Q: The target is a DUF2185 domain-containing protein: MLNQIQIAGLPKPMDSWPFDQSPDCAVITLRQILDGTAAILEVSHDSDDHGWQFMTPGDPKEEDLVLICFSHLIELDSSLLELAQLEPGWIATRVSPGKPWRCEPNPDEAR

The starting binder is a nanobody: QVQLVESGGGLVQAGASLRLSCAASGSLGGFGVIYSGWYRQAPGKQRELVAAIFPGSRRRNYADSVKGRFTISRDRAKNMVYLQMNSLKPEDTAVYYCNFVLITFDVRPKSWGQGTQVTVSS

Co-folded model of the target and the binder:
Amino acid sequence: MLNQIQIAGLPKPMDSWPFDQSPDCAVITLRQILDGTAAILEVSHDSDDHGWQFMTPGDPKEEDLVLICFSHLIELDSSLLELAQLEPGWIATRVSPGKPWRCEPNPDEAR
Amino acid sequence: QVQLVESGGGLVQAGASLRLSCAASGSLGGFGVIYSGWYRQAPGKQRELVAAIFPGSRRRNYADSVKGRFTISRDRAKNMVYLQMNSLKPEDTAVYYCNFVLITFDVRPKSWGQGTQVTVSS
Repeated sequence: MLNQIQIAGLPKPMDSWPFDQSPDCAVITLRQILDGTAAILEVSHDSDDHGWQFMTPGDPKEEDLVLICFSHLIELDSSLLELAQLEPGWIATRVSPGKPWRCEPNPDEAR
Repeated sequence: QVQLVESGGGLVQAGASLRLSCAASGSLGGFGVIYSGWYRQAPGKQRELVAAIFPGSRRRNYADSVKGRFTISRDRAKNMVYLQMNSLKPEDTAVYYCNFVLITFDVRPKSWGQGTQVTVSS
């Protein structure tokens, strides 16, 4: 049940894809995340190209990096919908699945 | 095709600093994302990863032997990758190589440079 508040002159909001990149956009993750042996605990949203990366702590190797469509990654872990408002240039981390995200500006994106 | 040129090596005393540069020229265009790394190879040893910078702005990995002393960085506009090497030790003596890996859905073409020599005297 989603009754939308109509402000004069504005269309009804639609229940739709909430991220700033298309559901078909390629995003970066790890093979171990796709095969279910690691959880998504670190998310970054880049300011330069609005890219998204979905990672886990540790020292992954270059060969662990993979591209996947954004929508397919969200199907794997729908808790990521909580991050739809993560601003470009910010990161989000959590201790484990089901715990709150901590969001902060990415320290590697200096002004 | 991408061509890579390393520079900035030299002969220095222990405790000194050097900054290596990796310049990319040619076609880096296309869909995909860039992973970059610095590797080194000492005489009689296998090439080892020194530092890597992952796609996106967040993750950098370092070999344990260089953590706290070396810093990898990238300038996307200039297609440059750098390795700042501080507090150099004789065991850092090696030829240093950079690589670029273009990560796509199907393939990951890699490019390597010819290397730059770093020699650290005791």

A: Every structure and binding outcome here is a computed prediction, and none is measured.

Q: The first step pairs P55->D in the binder's CDR2 with I103->R in CDR3, numbering sequentially along each chain. Both original residues touch target L65, and P55 also meets target I28. Is this a gain-of-affinity pair?

A: No, predicted affinity falls, so the starting design remains the template. R103 forms salt bridges with target D46 and D49, but D55 hardly reaches the target, and binder R108 loses its bonds to target E62. The new charge pairs may not repay the lost nonpolar contact with L65, though neither edit is isolated.

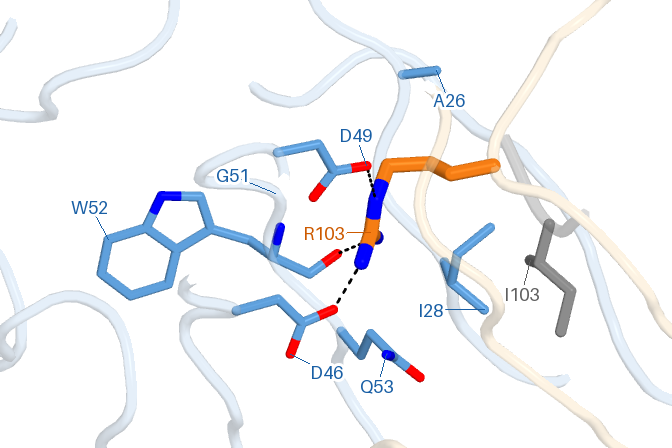
I103->R near target I28, D46, D49 and W52, with the old binder overlaid on the new pose, the old side chain gray, the new one orange and target residues blue. The close-ups each come from a single predicted structure, whose polar contacts are dashed; the text goes by what most predictions agree on, which may be fewer bonds.

Q: Binder Y35, in CDR1, rests against target E62 and L65. Would you expect Y35->N to help engagement?

A: No, it should greatly hinder engagement. No reliable binding pose emerges. Asparagine is probably too short and polar to cover the target's leucine.

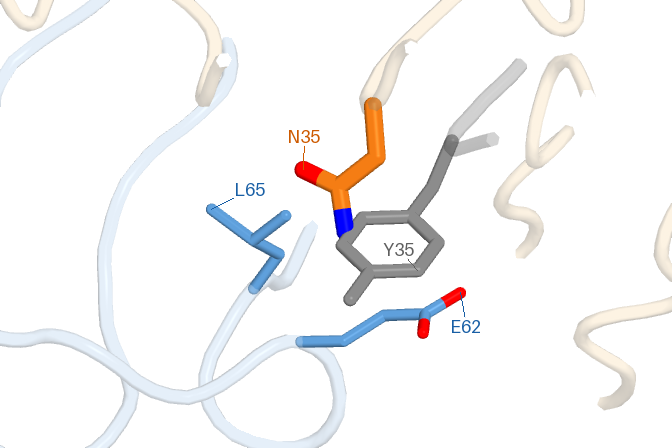
Y35->N beside target E62 and L65.

Q: F54 in CDR2 lies against target P60 and L65. With F54->R, should we expect the binder to improve?

A: No, expect a steep decline. The binder has no dependable placement, plausibly because a flexible, charged side chain suits this nonpolar patch poorly.

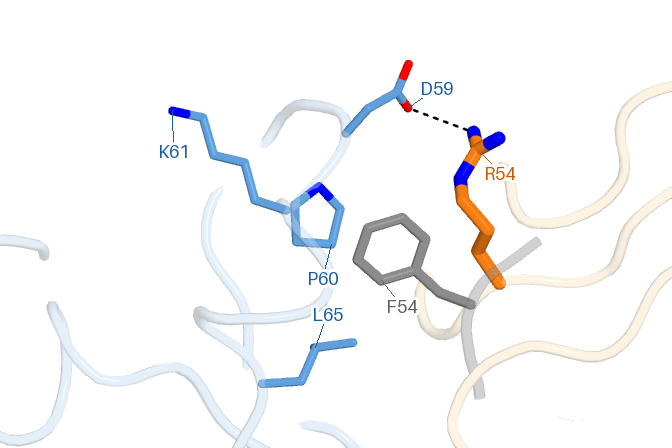
F54->R with target D59, P60, K61 and L65.

Q: Y35->M alters the binder's contact with target E62 and L65, while R58->M replaces a CDR2 arginine that only grazes target residues including E42, I91 and T93. Do they raise affinity?

A: No, they lower predicted affinity. The pose is uncertain, so the contacts cannot show which methionine is responsible.

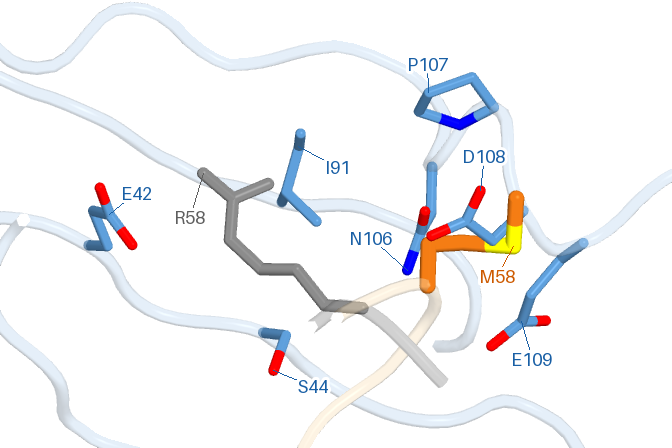
R58->M, overlaid on the template's pose, near target E42, I91 and N106.

Q: G56 in CDR2 just brushes target D46 and Q53. Would G56->T help the binder engage?

A: No, it should be a major hindrance. No convincing complex is predicted. The loop may need glycine's backbone freedom, or lack room for a branched side chain.

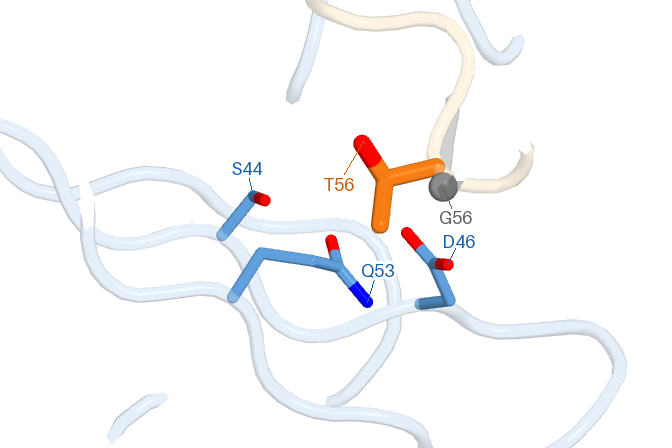
G56->T, overlaid on the template's pose, near target S44, D46 and Q53.

Q: N61 in CDR2 hydrogen-bonds to the backbone of target P60. If we introduce N61->H, should we expect improvement?

A: No, expect a decline, with the pose left unresolved. Histidine can form hydrogen bonds too, but its ring may not reproduce asparagine's geometry.

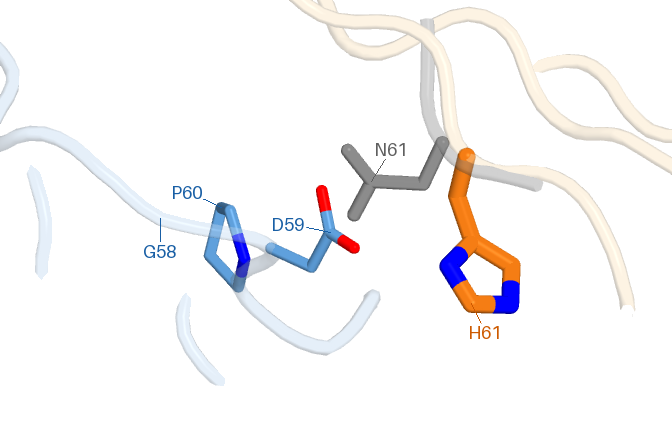
N61->H beside target G58, D59 and P60.

Q: Y35->F and N61->L together change the binder's contacts with target E62 and L65 and with the target P60 backbone. Is that a gain in affinity?

A: No, modelled affinity drops sharply, and there is no trustworthy pose. Leucine cannot make asparagine's side-chain hydrogen bond, and phenylalanine lacks tyrosine's hydroxyl. Either loss could matter.

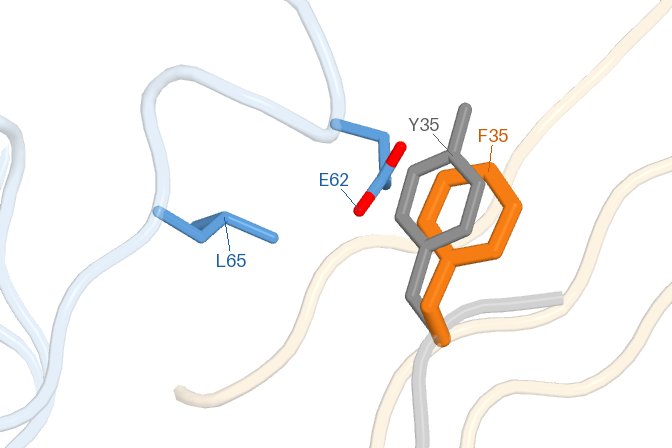
Y35->F, overlaid on the template's pose, with target E62 and L65.

Q: V101 in CDR3 sits against target E62. Would you expect V101->Y to help engagement?

A: No, it should hinder it. The binder cannot be placed with confidence. A large ring may crowd a spot where binder Y35, R108 and K110 also converge on that glutamate.

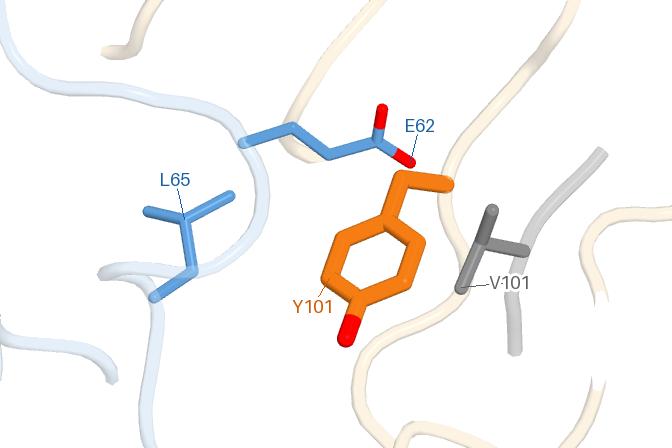
V101->Y near target E62 and L65.

Q: Next are R58->Y and R59->S in CDR2. R58 makes only glancing contacts, but R59 forms a salt bridge with target E42, bonds to the target backbone at T56 and G58, and leans on P60. Should the binder improve?

A: No, expect no meaningful change, and the template stays. Y58 settles against target E42, I91 and T93, while S59 hydrogen-bonds to E42. The added packing may offset the loss of R59's wider network.

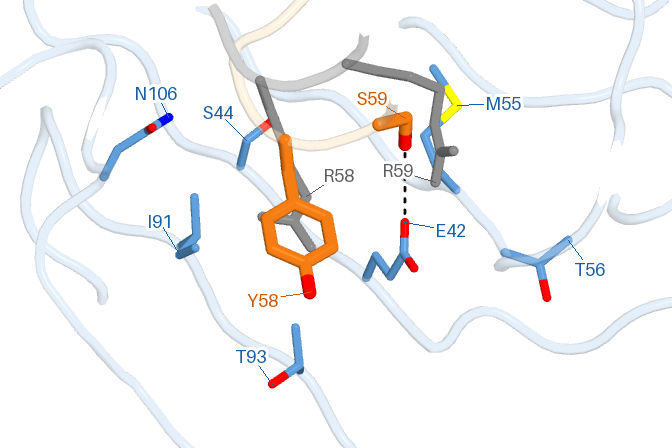
R58->Y and R59->S with target E42, T56, I91 and T93.

Q: Binder Y35 touches target E62 and L65, and F105 in CDR3 covers target A26, L67 and I68. Is Y35->I with F105->M a gain-of-affinity pair?

A: No, predicted affinity is much lower. Both replacements are hydrophobic, so shape may be the issue, but there is no credible pose and this step does not separate them.

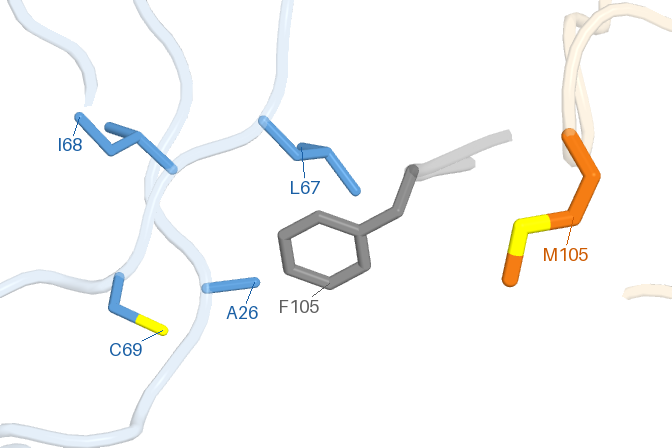
F105->M, overlaid on the template's pose, near target A26, L67 and I68.

Q: Binder F54 contacts target P60 and L65, and binder N61 bonds to that proline's backbone. Would F54->Y with N61->Y help engagement?

A: No, they should hinder it severely. The prediction settles on no clear arrangement. A hydroxyl on the nonpolar patch, or a bulky ring replacing the small amide, could be the cause.

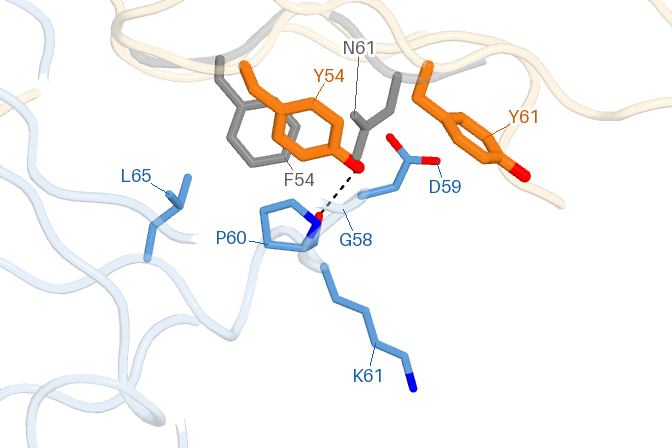
F54->Y and N61->Y with target D59, P60, K61 and L65.

Q: V33 in CDR1 rests on target I28. If we introduce V33->S, should we expect improvement?

A: Yes, a large improvement is expected, and this becomes the template. S33 only skims target I28 and D49, and binder F105 loses target I68. However, the binder backbone gains hydrogen bonds, from G32 to target D46 and Q53 and from G56 to target N106. The smaller, polar side chain may let the loops settle against this polar surface.

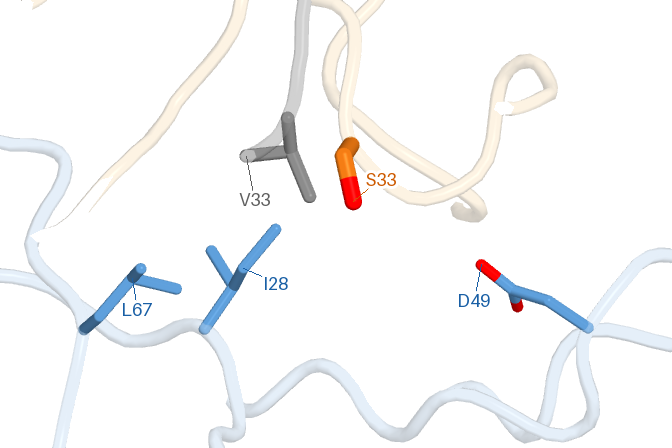
V33->S near target I28, D49 and L67.

Q: On this template, binder Y35 still meets target E62 and L65. Is Y35->I alone a gain-of-affinity edit?

A: Yes, predicted affinity improves, and the edit joins the template. I35 keeps both contacts. Binder F54 now reaches target E62, and binder S57 engages target I91 and N106, although the backbone bonds to target D46 and N106 are lost. A compact hydrophobic side chain seems sufficient here. That casts suspicion on F105->M in the earlier pair, but the template differs too.

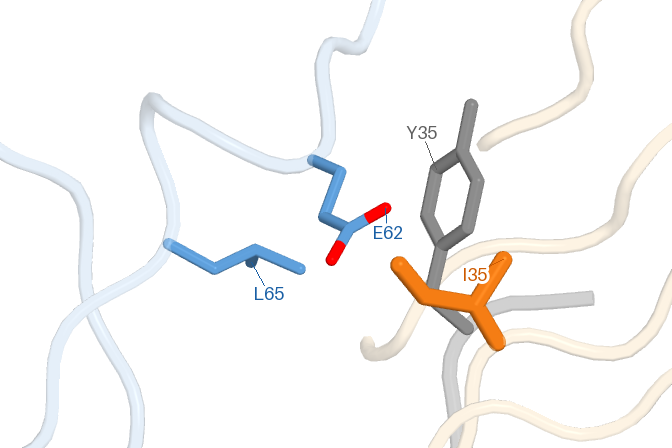
Y35->I beside target E62 and L65.

Q: Binder P55 lies on target I28 and L65, while binder G56 lightly touches target S44, Q53 and D108. Would you expect P55->S with G56->L to help engagement?

A: No, they should hinder it greatly. No well-defined pose is predicted. Proline restrains a backbone and glycine permits unusual angles, so replacing both may distort the turn, consistent with the earlier steps at these positions.

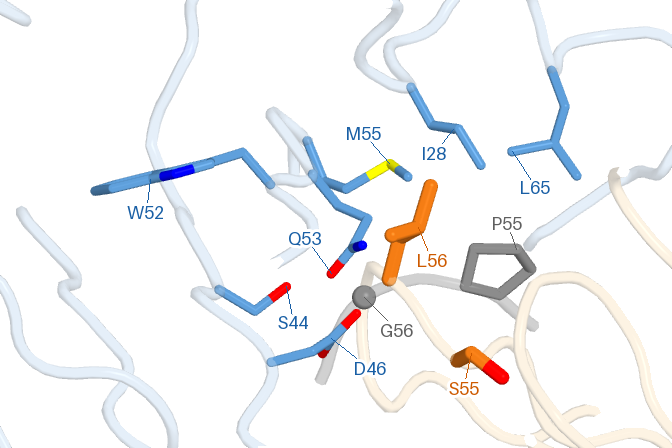
P55->S and G56->L, overlaid on the template's pose, near target I28, S44, Q53 and L65.

Q: S57 in CDR2 touches target I91 and hydrogen-bonds to target N106, while K110 in CDR3 now has no consistent partner. With S57->G and K110->H, should the binder improve?

A: Yes, improvement is expected, and both enter the template. H110 hydrogen-bonds to target E62. G57 makes little contact, but binder G56 regains its backbone bond to target N106. Binder R58 trades contacts with target P107 and D108 for a salt bridge with E42. A more pliable loop, the histidine's bond or both may explain the gain.

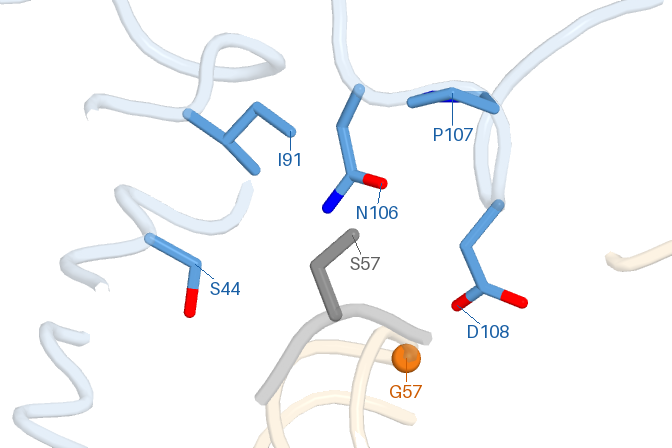
S57->G near target I91, N106 and D108.

Q: G30 in CDR1 grazes target D48, and T104 in CDR3 grazes target L67. Are G30->L and T104->L a gain-of-affinity pair?

A: No, predicted affinity is about the same, so neither is kept. L30 finds no lasting contact, L104 still only brushes target L67, and binder F31 loses its backbone bond to target D48. The leucines probably bury too little surface to help.

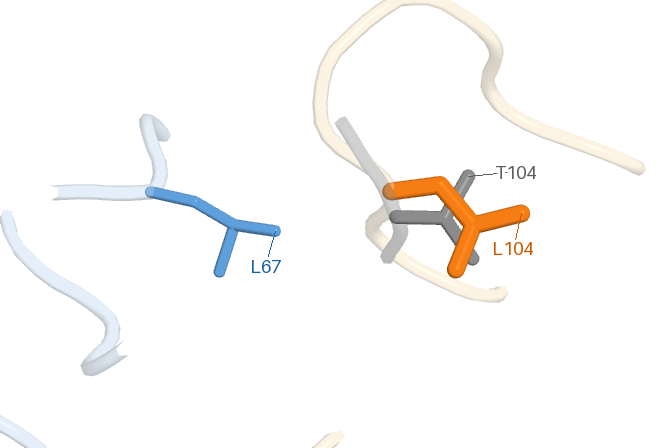
T104->L beside target L67.

Q: Which design comes out best overall?

A: The one carrying V33->S, Y35->I, S57->G and K110->H, which is predicted to be far better than the start and has a confidently modelled interface: QVQLVESGGGLVQAGASLRLSCAASGSLGGFGSIISGWYRQAPGKQRELVAAIFPGGRRRNYADSVKGRFTISRDRAKNMVYLQMNSLKPEDTAVYYCNFVLITFDVRPHSWGQGTQVTVSS

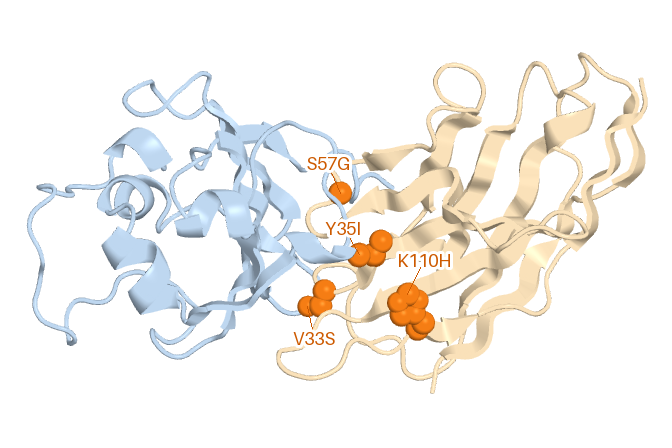
The whole final complex, with the target pale blue, the binder pale orange and side chains that differ from the start as orange spheres.

Q: What does this target want from a binder?

A: The predictions favor a hydrophobic center, with binder I35, F54, P55 and I103 gathered around target L65, and binder F105 covering target A26 and L67.

Around it, they favor polar partners for an acidic surface. Binder R58 and R59 pair with target E42, though tyrosine and serine together do about as well on the starting design. Binder H110 bonds to target E62. In the framework, K67 pairs with target D59, R74 with target D108, and R76 with target D46, D48, D108 and E109, although no step tests those positions.

Backbone hydrogen bonds also seem important. The predictions favor asparagine at binder position 61 for the target P60 backbone, and binder R108 holds the target backbone at E62 and L65. They also favor small binder residues, serine at 33 and glycine at 56 and possibly 57, which may help the binder's own backbone reach target D46, Q53 and N106.

They disfavor adding charge to the hydrophobic center, putting a short polar residue at binder position 35, adding bulk at 56 or 101, and replacing N61. Extra hydrophobic bulk at the fringe brings no predicted gain.